# Side-chain swaps in an antibody Fv against a DUF2283 protein

The target is a DUF2283 domain-containing protein from Candidatus Collierbacteria.

Target sequence: MVYKPLIIQYSNGKELIIKPDTVSGEILYSPENDHELHYARITTGSNGEVSVDTLCGLDVGDFTQGLFFETIEDGINRLLSRCSYCFMD

Starting Fv, numbered sequentially along each chain: VH: EVQLQQSGPVLVKPGASVKISCKASGYTFTKYYLHWVRQSNGKSLEWIGRIKIKSGGTSYKHNFKDKASLTVDKSSSTAYMELHSLTSEDSAVYYCARGINDYWGQGTTLTVSS VL: QAVVTQESALTTSPGETVTLTCRSSTGAVTRFQFINWVQEKPDHLFTGLIAGTSKRFPGVPARFSGSLIGDKAALTITGAQTEDEAIYFCALIGIRGRVFGGGTKLTVL

Backbone model:
Amino acid sequence: MVYKPLIIQYSNGKELIIKPDTVSGEILYSPENDHELHYARITTGSNGEVSVDTLCGLDVGDFTQGLFFETIEDGINRLLSRCSYCFMD
Amino acid sequence: EVQLQQSGPVLVKPGASVKISCKASGYTFTKYYLHWVRQSNGKSLEWIGRIKIKSGGTSYKHNFKDKASLTVDKSSSTAYMELHSLTSEDSAVYYCARGINDYWGQGTTLTVSS
Amino acid sequence: QAVVTQESALTTSPGETVTLTCRSSTGAVTRFQFINWVQEKPDHLFTGLIAGTSKRFPGVPARFSGSLIGDKAALTITGAQTEDEAIYFCALIGIRGRVFGGGTKLTVL
Repeated sequence: MVYKPLIIQYSNGKELIIKPDTVSGEILYSPENDHELHYARITTGSNGEVSVDTLCGLDVGDFTQGLFFETIEDGINRLLSRCSYCFMD
Repeated sequence: EVQLQQSGPVLVKPGASVKISCKASGYTFTKYYLHWVRQSNGKSLEWIGRIKIKSGGTSYKHNFKDKASLTVDKSSSTAYMELHSLTSEDSAVYYCARGINDYWGQGTTLTVSS
Repeated sequence: QAVVTQESALTTSPGETVTLTCRSSTGAVTRFQFINWVQEKPDHLFTGLIAGTSKRFPGVPARFSGSLIGDKAALTITGAQTEDEAIYFCALIGIRGRVFGGGTKLTVL
């Protein structure tokens, strides 16, 4: 069985296409009602499974209810604060 | 002062079931999912599975999906792992760990002996 | 599935710099793989050190750093101390859960 690529729409309208059975690079994500910007990765299984995992280990719930951002500035423009764990260097 | 406090050591006979608890404190329990991991004498760590606290949704390593059952009680901030059909090969120290493994429980020693 | 490989043992001395490595069977470890490092001290005391390849958890001493060296993740202890004697595990994070390496026993003499 062949699964379609996952298409993620950024807040600016651009798309990110993620092939089945792969792990994305770092992405910027804010779960529904979290009010913070996080670094995350998306993992897709060969069977259509999708998981969004933040660097801080959040229970993100239904990831389709959150927002993806191409840039940190895009998140700040949406009045998100930066997650202190995800952004500490 | 995040803490994950696990239930005490357990000695059981083969074929039994056991339920290990992990009580969380010092953070919002629903913010992070929990993992369960075991370490058998001198061996590497084995990931058993994780539970998302908000939904109760679980994911298991394939070889544990018929061995372990993960649940949560949000009102008491406690996660549980039930282990079924125990054999001596299940003797190990079992840990709960937060999200990305930043905080771990103190471990629960399970001994299965006839 | 994935196998994560670590050195079985390393020996260092107080004040020395030592580097532990972590390699995944599924390919090169890159800055975009979620690699975590965890320390086990005696009596089963587990503490997280590094997430996301390089980010220290709060409270972790600055002598611990994570990085990529070639195709591996690396944990470097700059100026090792006797209390750093422990077993160090790396973990690959993904949809298939977590895959732990076999652990590196670090001895500080």

All structures here are modeled, and every binding effect is a prediction drawn from them rather than a measurement.

## VH K31S + Y32W + K54R

The verdict on VH K31S + Y32W + K54R is strongly destabilizing for predicted binding. In the starting design, VH K31 and K54 hydrogen-bond to target D59, while VH Y32 lies against target C56, G57 and L58. The variant has no reliable pose. Bulkier side chains may crowd this target loop, but no swap is tested alone.

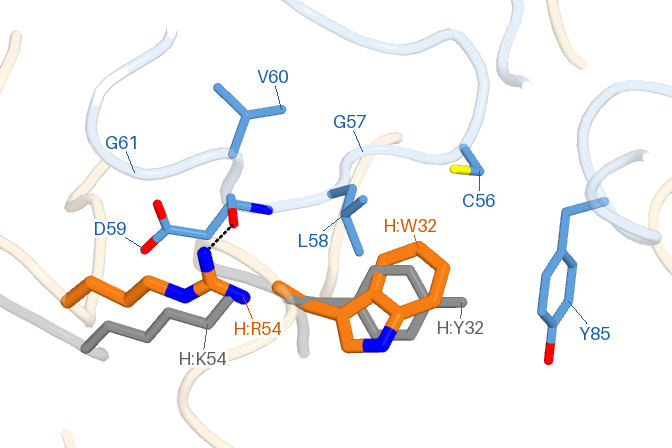
VH Y32W and K54R beside target C56 through G61, with old side chains gray, new ones orange and target residues blue. Throughout, dashed lines are the polar contacts of just the one model drawn; the description keeps to bonds found in a majority of the models.

## VH G57S + N101F and VL G97S

With VH G57S + N101F and VL G97S, predicted binding worsens sharply. None of the original residues touches the target consistently, and the variant's placement is uncertain, so contacts offer no explanation. Replacing glycines could alter the binding loops' shapes.

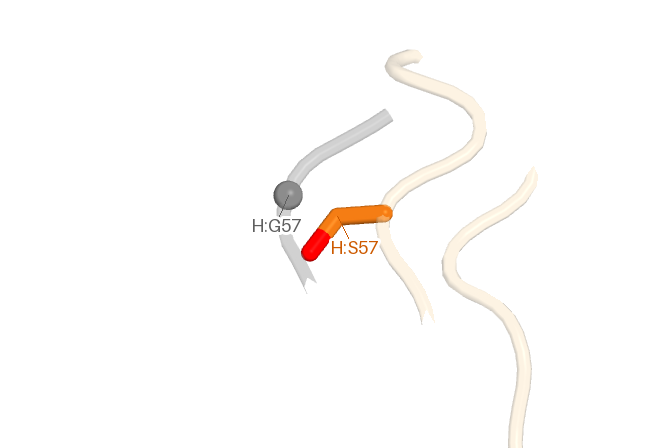
VH G57S, with no target residue near enough to draw.

## VH Y32N + Y33N and VL G52S

The VH Y32N + Y33N and VL G52S form is predicted to perform worse than the incumbent. Both tyrosines rest on the target loop around G57, and VL G52 grazes target L55. Asparagine offers less packing surface than an aromatic ring, a plausible cost, though no dependable pose confirms it.

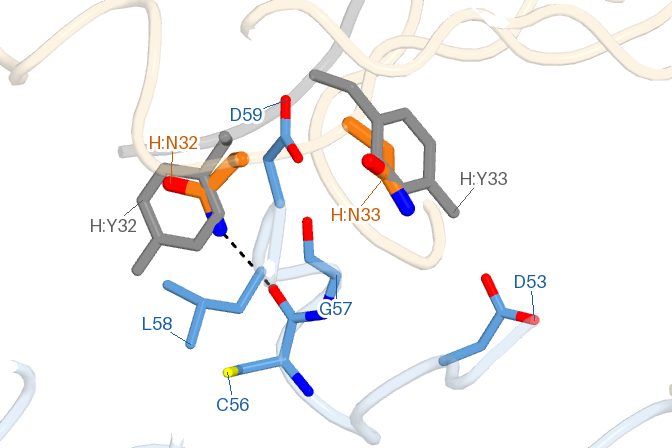
VH Y32N and Y33N near target D53 and C56 through D59.

## VH Y33F and VL G52H + G94Q

What VH Y33F and VL G52H + G94Q do to predicted binding is reduce it. The ring that meets target G57 loses its hydroxyl, and two VL glycines with little or no target contact acquire sizable side chains. The model does not settle on a pose, leaving the cause open.

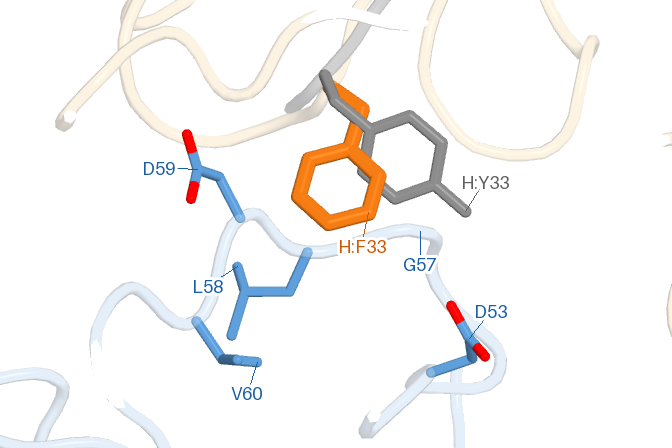
VH Y33F near target D53, G57, L58 and D59.

## VL G52I

For VL G52I alone, the computed verdict is destabilizing. The glycine only brushes target L55, and the isoleucine variant cannot be placed with confidence. Serine and histidine also appear here in losing variants, suggesting that this CDR-L2 position has little room or needs glycine's backbone freedom.

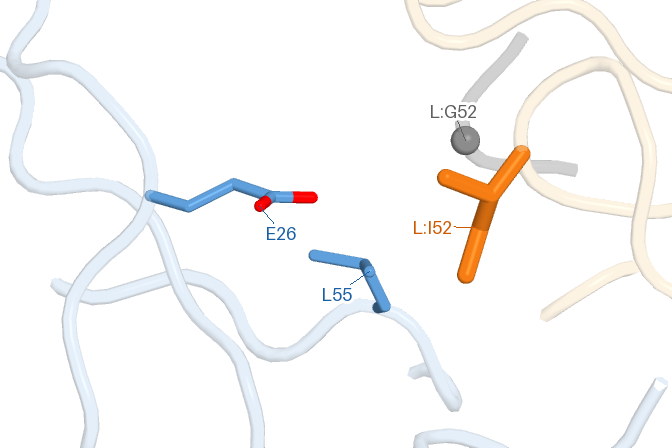
VL G52I with target E26 and L55.

## VH Y33K + I53P and VL G97P

With VH Y33K + I53P and VL G97P, predicted binding improves greatly, and the variant becomes the incumbent. Where VH Y33 simply leaned on target G57, the lysine forms a salt bridge with target D53, makes a backbone hydrogen bond to G57 and packs against L58. VH P53 trades isoleucine's backbone hydrogen bond to target D59 for packing on that residue. VL position 97 still makes no lasting contact, and VL I95 loses target T43.

A long, positive side chain reaching an aspartate is an appealing explanation, although the prolines may also help by stiffening their loops.

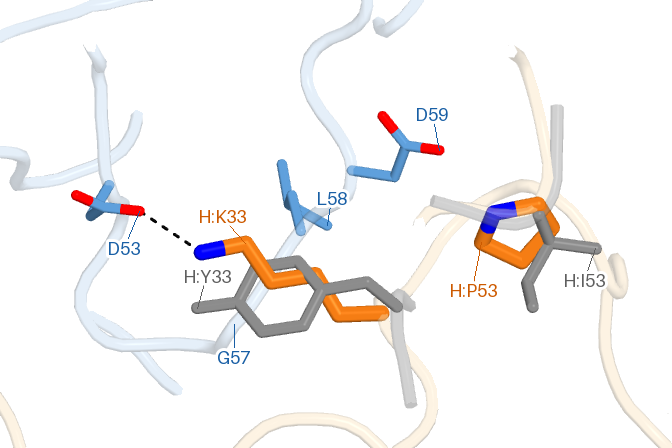
VH Y33K and I53P with target D53, G57, L58 and D59.

## VH P53I and VL R31P + F32G

The VH P53I and VL R31P + F32G form is expected to perform far worse than the incumbent. There, VH P53 packs on target D59, VL R31 forms a salt bridge with target E26, and VL F32 skims target R41. No trustworthy pose emerges. Proline cannot supply arginine's charge, which may account for part of the loss.

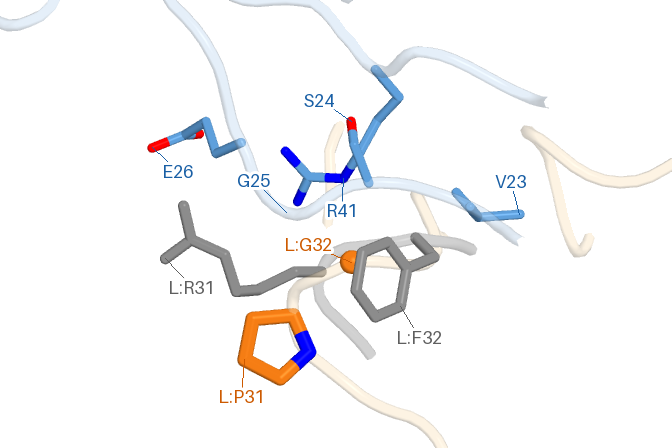
VL R31P and F32G near target V23 through E26 and R41.

## VH K31P and VL F32Y + K55I

VH K31P and VL F32Y + K55I reduce predicted binding severely. The incumbent's VH K31 pairs with target E36, packs on L58 and shares a backbone hydrogen bond with D59. Proline lacks both the charge and an amide hydrogen. VL F32 and K55 touch the target only lightly, but with the variant's pose unresolved, neither VL swap can be cleared.

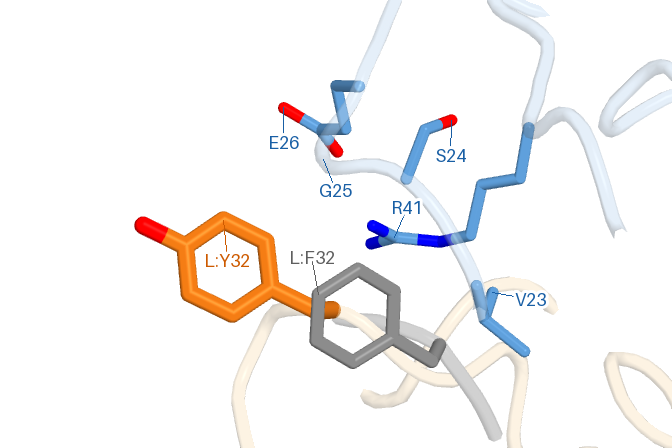
VL F32Y near target V23 through E26 and R41.

## VL K55I

On its own, VL K55I is computed to be strongly destabilizing. The lysine has only glancing contact with target M88 and D89, whereas isoleucine packs on target Y85, so the contacts do not readily explain the drop. Lysine may provide a useful charge near the target's acidic C-terminus. This swap could suffice to explain the previous variant's loss.

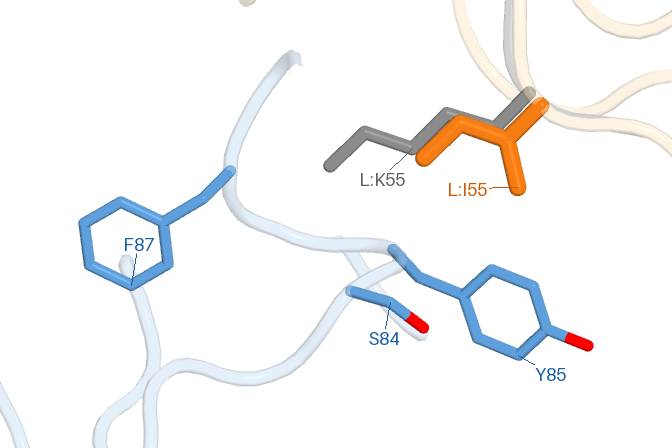
VL K55I near target S84, Y85 and F87, with the old binder laid onto the new pose.

## VH K33Y + S55K and VL G94P

With VH K33Y + S55K and VL G94P, predicted binding worsens. The restored tyrosine keeps the backbone hydrogen bond to target G57 but gives up the D53 salt bridge and L58 packing. VH position 55 shifts its faint contact from target D59 to D62, and VL P94 just reaches target V23 and R41. The result supports lysine at VH 33 without isolating its effect.

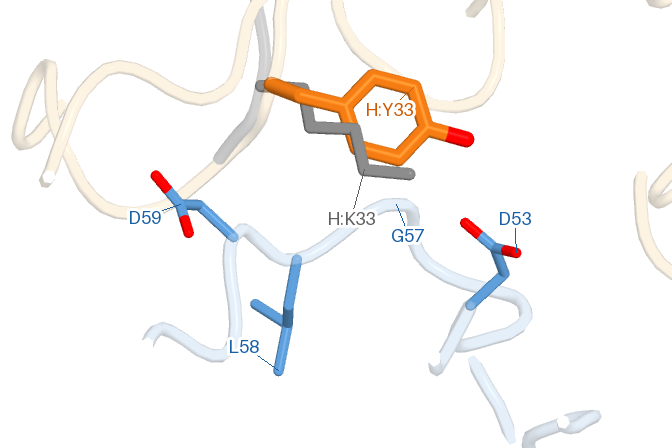
VH K33Y with target D53, G57, L58 and D59.

## VH K54G and VL S54D + F57I

The VH K54G and VL S54D + F57I form is predicted to fall far short of the incumbent. VH K54 packs on and hydrogen-bonds with target D59, VL F57 rests on target Y85, and VL S54 has no regular partner. The variant's pose is uncertain. Removing a lysine and an aromatic ring could weaken both patches, and the added negative charge may suit this acidic target poorly.

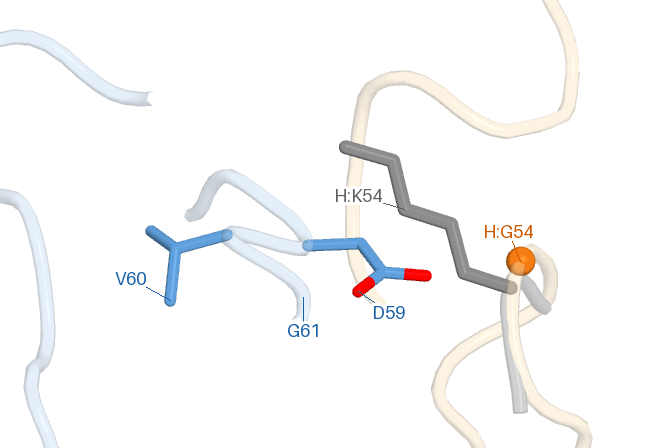
VH K54G beside target D59, V60 and G61.

## VL F32G

What VL F32G does to modeled binding is reduce it. Phenylalanine's marginal contact with target R41 gives way to a backbone hydrogen bond, while VL F34 gains packing on R41 and VH K33 on target D59. These gains do not explain the decline. Glycine may leave CDR-L1 too flexible or poorly filled.

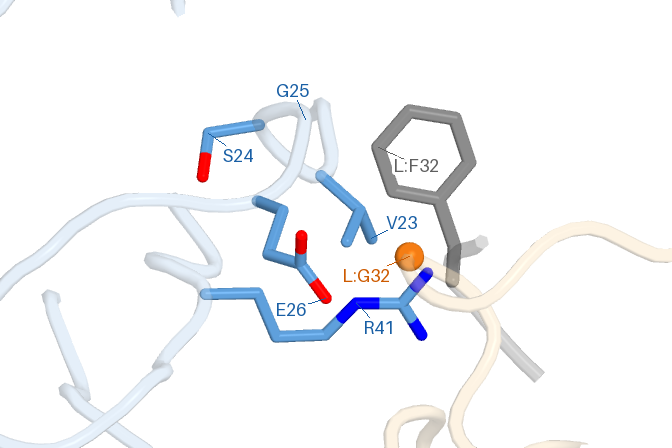
VL F32G near target V23 through E26 and R41.

## VH P53V + G99V and VL F34Y

The predicted verdict on VH P53V + G99V and VL F34Y is strongly destabilizing. VH P53 sits against target D59, while VH G99 and VL F34 graze target G57 and L55, respectively. Added bulk at those two positions or loss of proline's rigidity could be responsible, but no reliable pose distinguishes them.

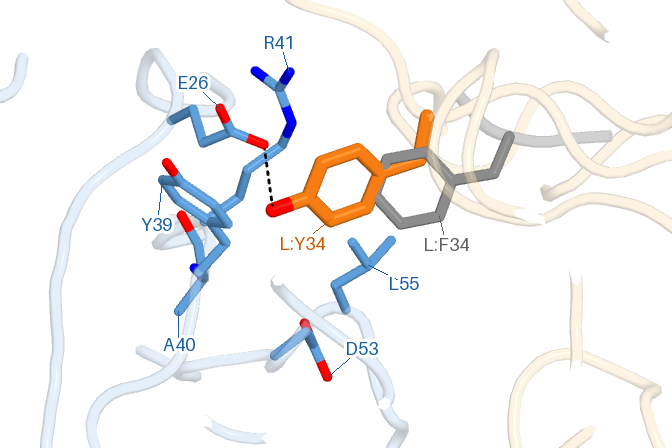
VL F34Y near target Y39, A40, R41 and L55.

## VH Y32R and VL R31K + Q33T

With VH Y32R and VL R31K + Q33T, expected binding worsens markedly. The swaps replace the ring lying on target C56 and L58, shorten the side chain paired with target E26, and alter a glutamine with no steady contact. A charge may be ill suited to the C56 and L58 surface, though the model cannot place this variant firmly.

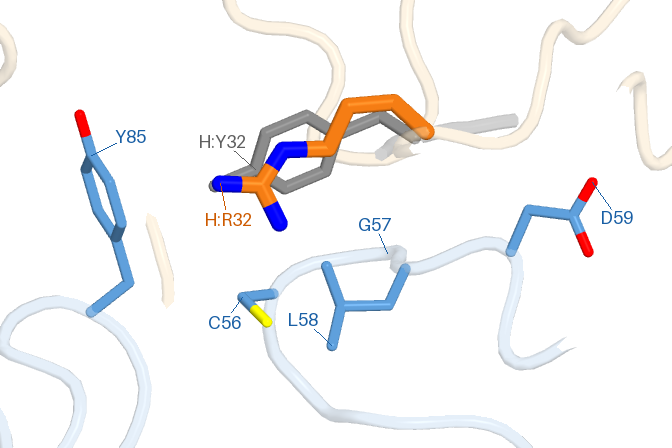
VH Y32R near target C56 through D59 and Y85.

## VL G94H

The VL G94H form is predicted to perform better than the incumbent and replaces it. Glycine makes no consistent contact at this CDR-L3 position. Histidine packs on target L55 and hydrogen-bonds to its backbone, while its own backbone bonds to target R41. Nearby, VL R31 gains hydrogen bonds to target E26 and Y39, and elsewhere VL K55 packs on target Y85.

The gain belongs to this one swap, probably because the imidazole offers both a flat surface and a polar partner. Glutamine and proline appear here only alongside other swaps, so they give no clean comparison.

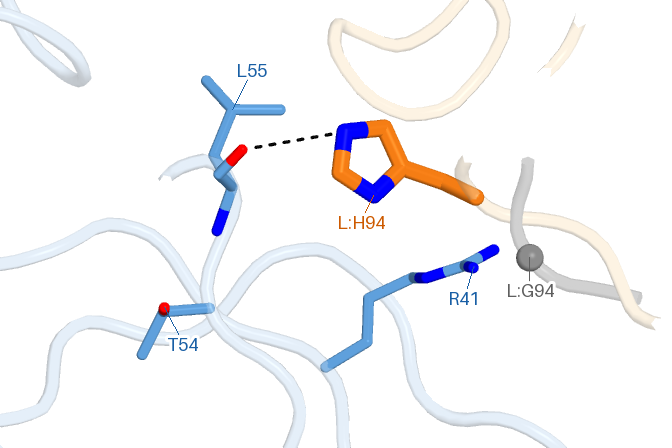
VL G94H with target R41, T54 and L55.

## VL T30G + R31K + F32G

VL T30G + R31K + F32G cut predicted binding steeply. In the incumbent, VL T30 brushes target E26, VL R31 engages target E26, Y39 and L55, and VL F32 packs on those residues plus A40 and R41. None of the replacements holds a steady contact. VL H94 also loses its bond to target R41, and new packing of VL F34 on target L55 does not compensate. Keeping the positive charge is evidently insufficient in this pared-down loop.

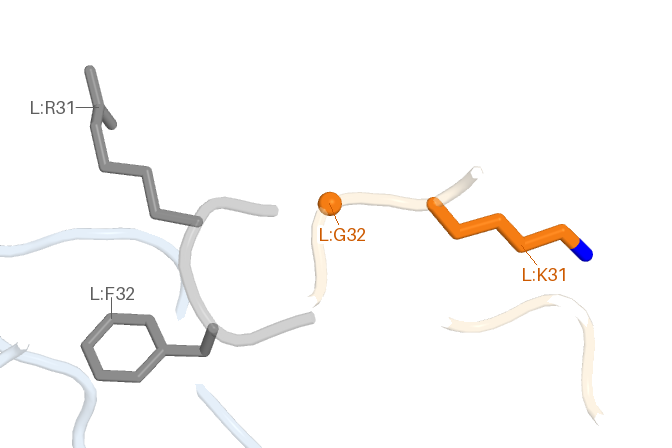
VL R31K and F32G, with the old binder laid onto the new pose and no target residue near enough to draw.

## VH K54L and VL R31N + G52S

For VH K54L and VL R31N + G52S, the computed verdict is strongly destabilizing. The swaps remove the positive charges beside target D59 and E26 and replace a glycine that now has no stable contact. Neither leucine nor asparagine can form a salt bridge, so poorer charge matching is plausible, but the pose remains undetermined.

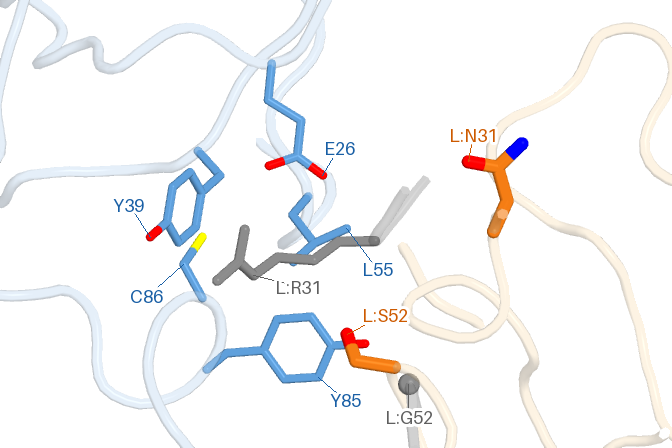
VL R31N and G52S near target E26, Y39, L55 and Y85, with the variant laid onto the earlier design's pose.

## VH G57K + I100V and VL T53P

With VH G57K + I100V and VL T53P, predicted binding improves, and all three swaps are kept. The smaller VH V100 retains isoleucine's packing on target C56 and Y85. VL P53 lightly meets target M88, which threonine does not, and VH K57 stays out of contact like the glycine before it. VL N36 gains a hydrogen bond to target Y85. A closer fit around that tyrosine may explain the gain, but no individual swap can be credited.

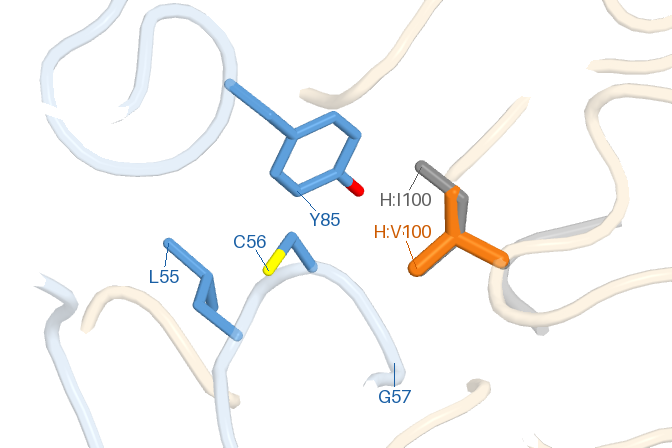
VH I100V with target L55, C56, G57 and Y85.

## The resulting design

The best design carries VH Y33K + I53P + G57K + I100V and VL T53P + G94H + G97P. It is predicted to bind far better than the start, with a confidently modeled interface.

Sequence: VH: EVQLQQSGPVLVKPGASVKISCKASGYTFTKYKLHWVRQSNGKSLEWIGRIKPKSGKTSYKHNFKDKASLTVDKSSSTAYMELHSLTSEDSAVYYCARGVNDYWGQGTTLTVSS VL: QAVVTQESALTTSPGETVTLTCRSSTGAVTRFQFINWVQEKPDHLFTGLIAGPSKRFPGVPARFSGSLIGDKAALTITGAQTEDEAIYFCALIHIRPRVFGGGTKLTVL

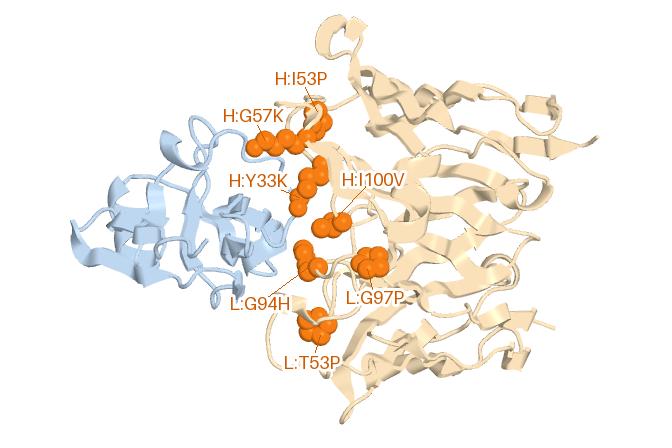
The final complex, with the target pale blue, the binder pale orange and side chains that differ from the start as orange spheres.

## What the target wants

Around target D53 and the C56 to D59 loop, the predictions favor lysines backed by packing and backbone hydrogen bonds. VH K33 pairs with D53, VH K31 and K54 bond to D59, VH K52 and P53 rest against D59, and VH Y32 covers L58.

Around target E26, Y39, R41 and L55, they favor arginine at VL 31, an aromatic ring at VL 32 and histidine at VL 94, the only improvement traced to a single swap. Helical target Y85 is met by nonpolar packing from VH V100, VL A51 and VL F57, together with VL K55 and a hydrogen bond from VL N36.

The clearest swaps to avoid are VL G52I, K55I and F32G, each predicted to weaken binding alone, the last two despite adding contacts. With less certainty, the combined variants also argue against removing the positive side chains that face target E26, D53 and D59.